# Fitting a minibinder to phosphoglycerate mutase

The surface this binder covers on phosphoglycerate mutase from *Leadbetterella byssophila* is a helical face rich in aromatic side chains, flanked by loops and short strands. The binder has 79 residues and four helices.

Target sequence: MKIGLLRHFKVKAAYPEKFWMRGDEVEEWLDRYDECEDLEVVDLQVGDWDKCYSSPLYRALRTAENVFEGEIITLKELEEFKPRLSRNLKLPFFVWAMYCRFGLKKQKSKFAQKIREVLPLLTQGKVLVVSHYFVMQALERMLVAEGWKKAKEEQMTIYLKP

Starting binder: MSLSEILRKLAPYRKDFFELYQKPEDAHEEGRNPEIYVQDFRENIDEDDGEEMINLIFDLAELISFEEFVELVREELSQ

The two are predicted to dock like this:
Amino acid sequence: MKIGLLRHFKVKAAYPEKFWMRGDEVEEWLDRYDECEDLEVVDLQVGDWDKCYSSPLYRALRTAENVFEGEIITLKELEEFKPRLSRNLKLPFFVWAMYCRFGLKKQKSKFAQKIREVLPLLTQGKVLVVSHYFVMQALERMLVAEGWKKAKEEQMTIYLKP
Amino acid sequence: MSLSEILRKLAPYRKDFFELYQKPEDAHEEGRNPEIYVQDFRENIDEDDGEEMINLIFDLAELISFEEFVELVREELSQ
């Protein structure tokens, strides 16, 4: 059994115009980022897969459509983590990005539980998954915990079940 | 936690403070994309150090005004 993890194409204009931002301003910017359709498309050869599951977000679905010939099944559970940043602190955007990476443990735990619900679909056969950074982080932890082994990393991450 | 205890705990991250604040701010002010500095830092910092530093930064930002925070960060980075 084989699973391929592919992150979406890079969003071109993907940095806010303000340096110092409140948490709510970051949330608003993230909404605009999710709506952005301007992608850095690259030529990827992902190999042969039996099924493709994708996040429904444009940047992921467009990537999946670019690399997979066949029906693409969208799963809401593969959408990127949306942090709730209710603090009114004004901080540089990259500090908020670091906060999302290293903090928000309760929110990320709840997010991971959603992904676990679709894990059985993603691990049956030869499956390509097109998604996002935090989704991939959660999936890789779950796959390793179930004995899957990492095989390739160049253009995408591949896991194999011994 | 007091201000002086927060600052004492942040001292080991002084070089990371410079890279975290000064380089992205300089790029932003000059109209360059700061993303490359943010990406490098975010990907290369030890996870435990990153978590500690972020928690301390938020504790600091909640303790003092925004203007005081900006001034303090710039004074710490001037070294």

The target's helical face carries F94, V95, M98, Y99 and F102, with positively charged R101 and K105 at one end. Target Y15, F19, W20 and L89 lie alongside.

Every structure and binding effect described here is computed, not measured. Each candidate mutates the baseline, the best binder so far, and is compared with it.

## R42M

Binder R42, in helix 2, lies against target M98 and R101. R42M makes for a better predicted binder and becomes the baseline. Methionine keeps those neighbours and adds target F102. The likely benefit is that an uncharged side chain replaces a positive one beside the target's own arginine.

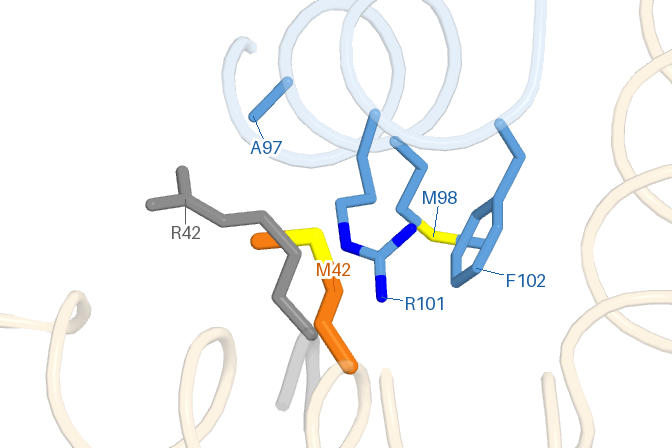
R42M beside target M98, R101 and F102, with the old side chain gray, the new one orange and target residues blue. Dashes in these pictures mark polar contacts in a single prediction; a bond that most other predictions lack is treated as absent in the text.

## L20V/E35Q

Binder L20, in helix 1, touches target F94 and M98, while E35, in helix 2, meets target Y15. Taken together, the mutations appear to disfavor predicted binding and are dropped. Valine reaches F94 but not M98, and glutamine only grazes Y15. Either thinned contact could be responsible.

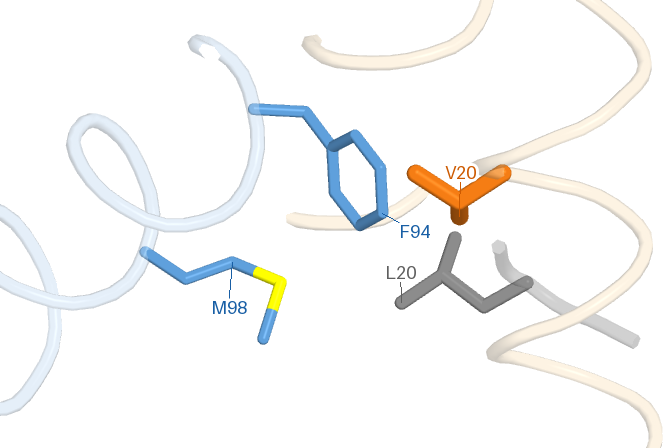
L20V with target F94 and M98.

## F58I/F66L/E75K

Binder F58, in helix 3, contacts target L89, L91, W96 and Y99. In helix 4, F66 meets target W20, L91, P92 and V95, while E75 has no lasting contact. Swapping in all three is predicted to strengthen binding, and they join the baseline.

I58 retains only target L89 and Y99, and L66 only W20, but binder F17 and I54 now reach target V95. Smaller side chains may let the helices settle differently, though no single mutation can be credited.

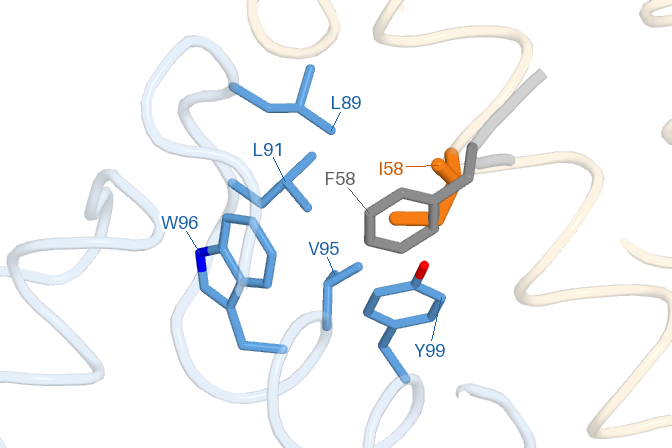
F58I among target L89, L91, W96 and Y99.

## V38A/G50R/E67I

Binder V38 rests on target F94, G50 skims target F102, and E67 touches target W20. Predicted binding falls far below the baseline, and the set is rejected. The variant has no reliable pose, so its contacts are unknown. Alanine might leave a gap at F94, or arginine might crowd F102 and repel nearby positive charges.

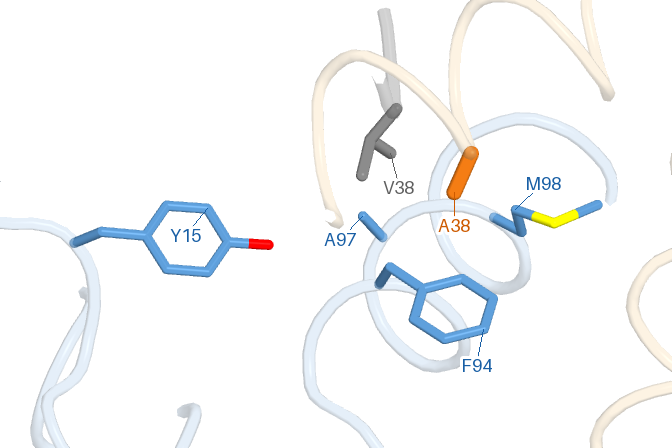
V38A, overlaid on the baseline pose, near target Y15, F94 and M98.

## M53A

Binder M53, in helix 3, sits against target M98. In silico, the M53A variant's affinity declines sharply, so methionine stays. Alanine makes no lasting contact, and binder F17 also loses target F94 and V95. The long side chain probably both covers M98 and supports the surrounding packing.

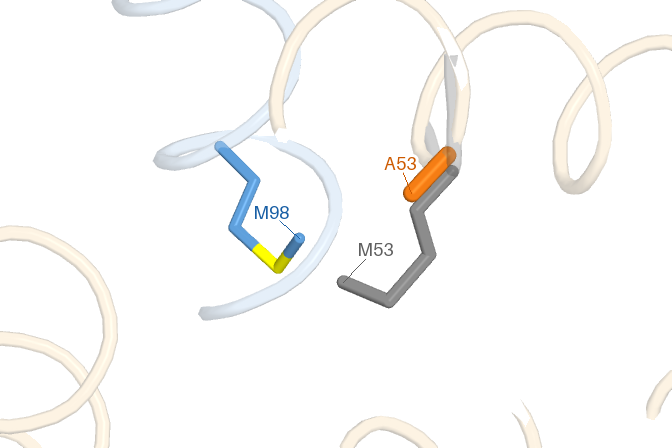
M53A next to target M98.

## E47Q/G50Q/I57M

All three positions are in binder helix 3. E47 forms a salt bridge with target R101 and touches F102, while G50 and I57 brush target F102 and V95, respectively. The variant is predicted to perform far worse than the baseline and is discarded.

No dependable pose emerges to explain why. This is the second large setback involving G50, which suggests little room there without proving it.

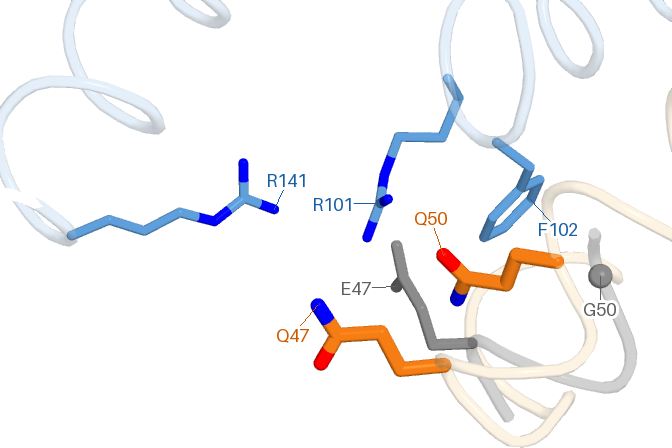
E47Q and G50Q, overlaid on the baseline pose, near target R101 and F102.

## A61S

Binder A61, in helix 3, lightly contacts target L89 and L91. A61S makes for a much worse predicted binder and is not kept. Serine's own contacts are just as faint, but binder F17, P24 and H28 lose target V95, F94 and K18, respectively. A polar group may sit poorly beside the leucines, though the local contacts do not explain so large an effect.

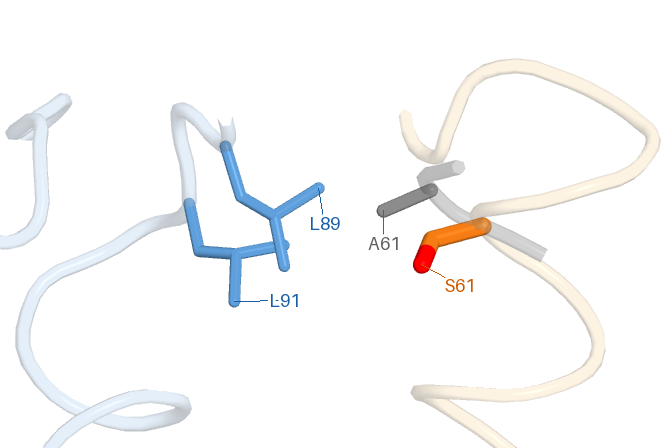
A61S beside target L89 and L91.

## S4A

Binder S4, early in helix 1, has no persistent target contact. On its own, S4A appears binding-neutral in the prediction, and the baseline stands. Alanine also stays clear of the target, which probably explains the indifference.

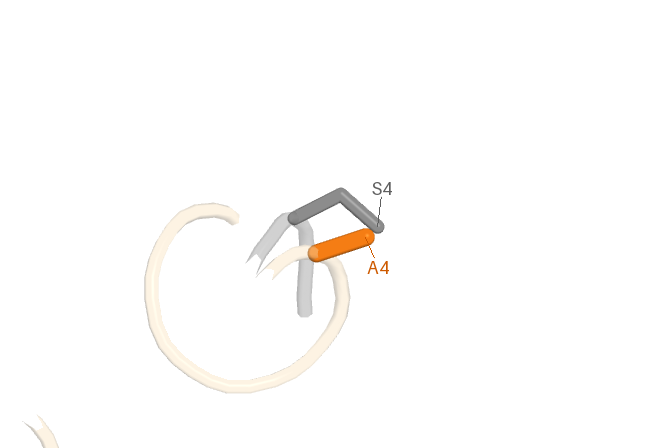
S4A, with no target residue close enough to draw.

## P24V/E67D

Binder P24, in helix 1, touches target F94, and E67, in helix 4, touches target W20. Swapping in the pair is expected to give a much stronger binder, and both are carried forward.

Each new residue keeps its partner. Elsewhere, binder F17 gains target M98, I54 gains F102 and L66 gains P92, while binder Y21 and E35 shed contacts. Valine restores the backbone hydrogen-bond donor that proline lacks and may seat helix 1 better, but its share cannot be separated from aspartate's.

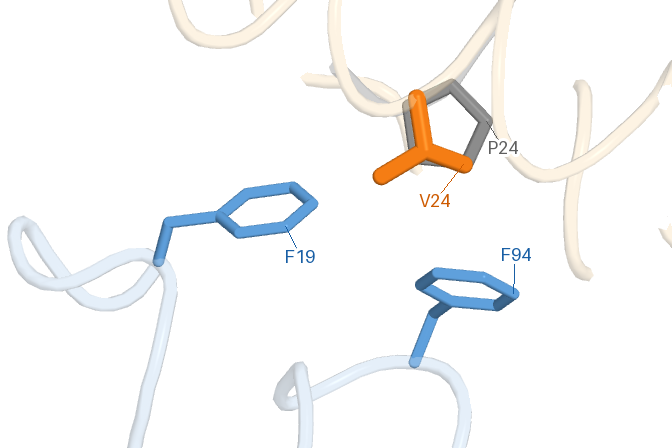
P24V with target F19 and F94.

## M42Q/I57L/E62Q

Binder M42 contacts target M98, R101 and F102, while I57 and E62 graze target V95 and L89, respectively. Predicted binding is flat against the baseline, which is retained. Glutamine 42 keeps methionine's partners, L57 drifts out of contact and Q62 remains marginal. Position 42 apparently accepts a polar side chain that is uncharged.

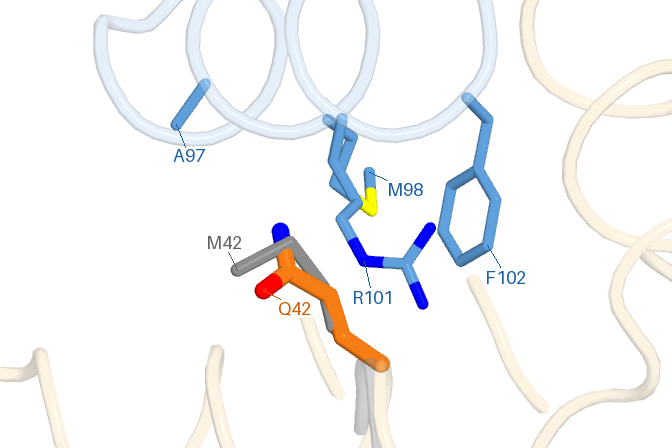
M42Q among target M98, R101 and F102.

## N33D/M42I/E62G

Binder loop residue N33 touches target Y15, M42 meets target M98, R101 and F102, and E62 skims target L89. Computed affinity is on par with the baseline, so nothing is adopted. D33 loosens from Y15, G62 stays peripheral and I42 preserves methionine's contacts. This again suggests that losing arginine matters more than the exact replacement.

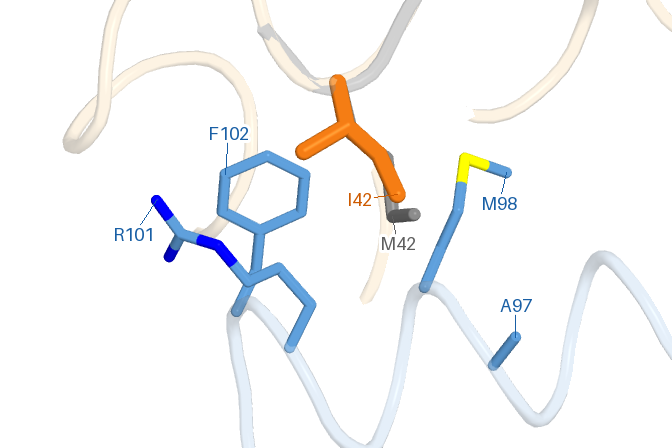
M42I among target M98, R101 and F102.

## E29R

Binder E29, in helix 1, makes no sustained target contact. E29R is predicted to perform level with the baseline and is left out. Arginine finds no partner either, so the charge reversal probably goes unfelt.

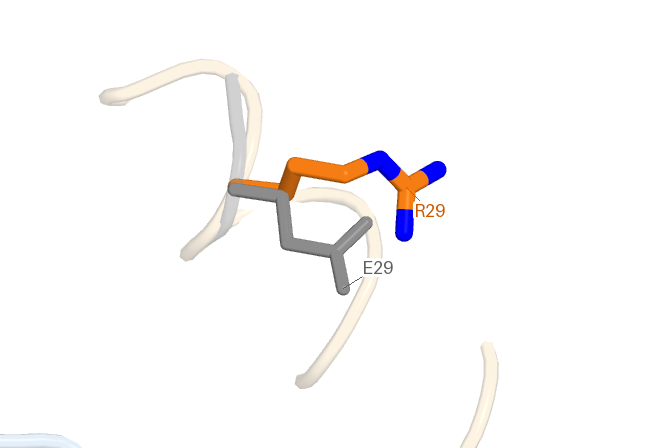
E29R, with no target residue near enough to show.

## N33R/E51K/I54L

Binder N33 touches target Y15. In helix 3, E51 forms a salt bridge with target K105, and I54 lies against target M98, Y99 and F102. The trio makes for a worse predicted binder and is set aside.

R33 leaves Y15, and L54 keeps isoleucine's partners. K51 touches F102 but cannot pair with K105, and binder E47 loses its bridge to target R101. Positive charge facing K105 is a plausible cause, though not an isolated one.

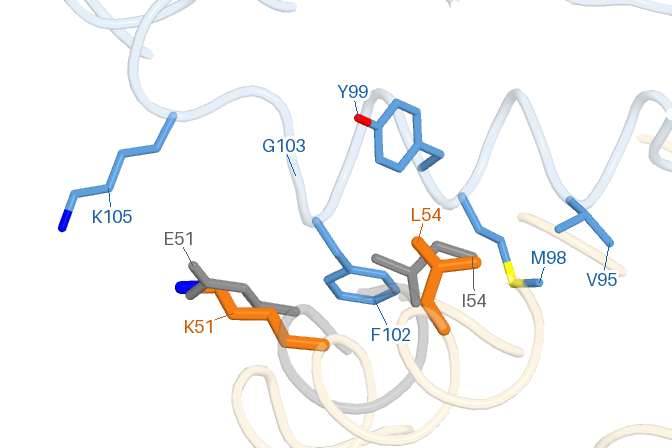
I54L and E51K near target M98, Y99, F102 and K105.

## H28F/E47D/A61E

Binder H28, in helix 1, touches target F19. E47 meets target R101 and F102, and A61 brushes target L89 and L91. Together, the mutations appear to disfavor computed binding, and the baseline holds.

F28 spreads across target Y15, E17, K18 and F19, D47 pairs with K105, and E61 presses on L91. Meanwhile, binder F17 loses target M98 and I45 loses F102. The new contacts may not repay those losses or the cost of a charge beside leucine.

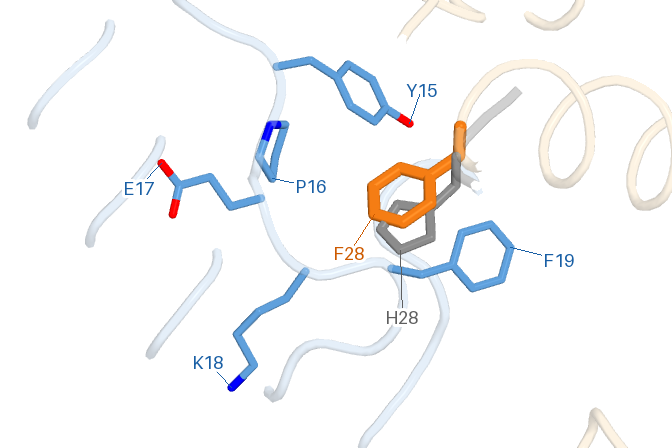
H28F with target Y15, E17, K18 and F19.

## L66F

Binder L66 contacts target W20 and P92. Restoring phenylalanine is predicted to leave binding equally good, so leucine stays. F66 touches target W20 and K90, and binder F69 gains W20 and L91, while L20 and D67 lose contacts. These shifts seem to cancel, hinting that F66L was not the source of the earlier gain.

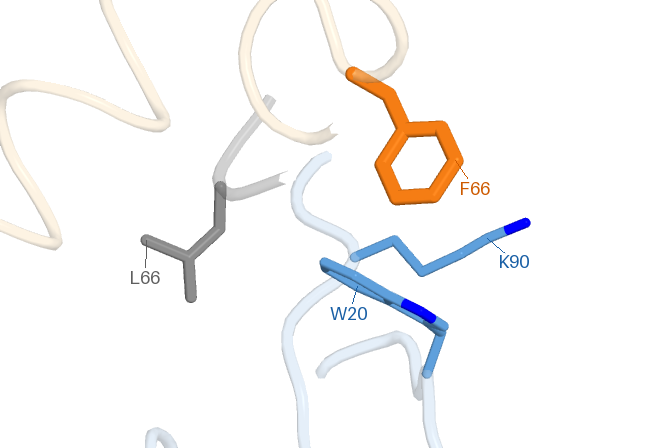
L66F beside target W20 and K90, with the baseline overlaid on the new pose.

## E47S

Binder E47 bridges to target R101 and touches F102. With E47S, predicted binding is flat, and the baseline is unchanged. Serine loses the bridge and only skims F102. The ion pair therefore seems dispensable, shifting suspicion for the E47Q/G50Q/I57M result toward the other two mutations.

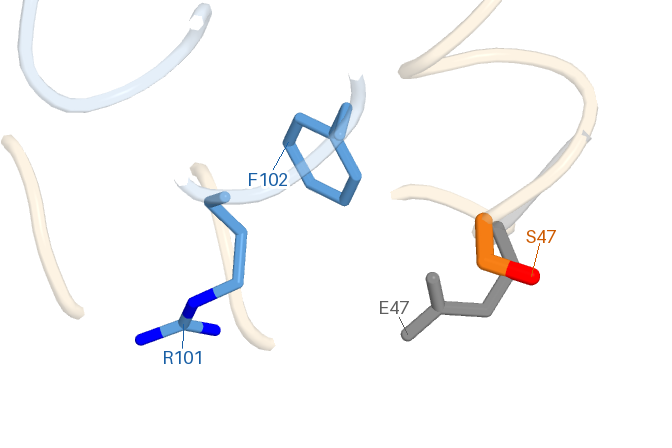
E47S near target R101 and F102.

## What this target wants

The best design carries P24V/R42M/F58I/F66L/E67D/E75K. It is predicted to bind far better than the start, with a confidently modelled interface.

Final binder: MSLSEILRKLAPYRKDFFELYQKVEDAHEEGRNPEIYVQDFMENIDEDDGEEMINLIIDLAELISLDEFVELVRKELSQ

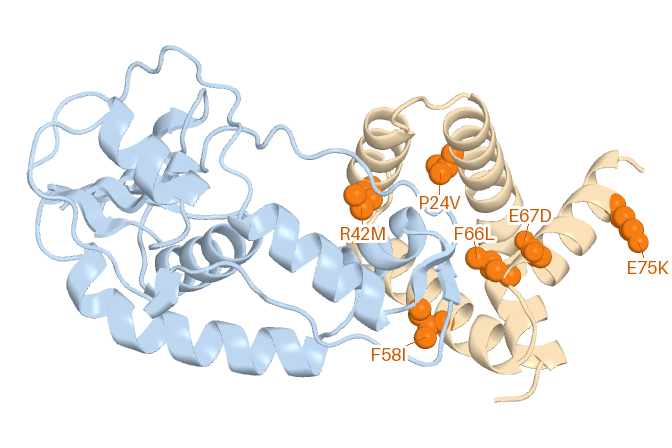
The final complex, with the target pale blue, the binder pale orange and mutated side chains as orange spheres.

The predictions favor hydrophobic cover over target F94, M98, Y99 and F102, supplied by binder F17, L20, V24, V38, F41, I45, M53, I54 and I58. M53 has the most direct support. Binder position 42 suits an uncharged residue beside target R101, and position 66 takes leucine or phenylalanine against target W20.

At the rim, binder Y21, E25 and H28 meet target F19, and N33 and P34 meet target Y15. An acid at binder position 51 seems worth keeping opposite target K105, whereas E47 is optional.

The predictions argue against alanine at binder position 53, serine at 61 and arginine at 42. More tentatively, they discourage shrinking L20 or V38, enlarging G50, or placing a charge at 61.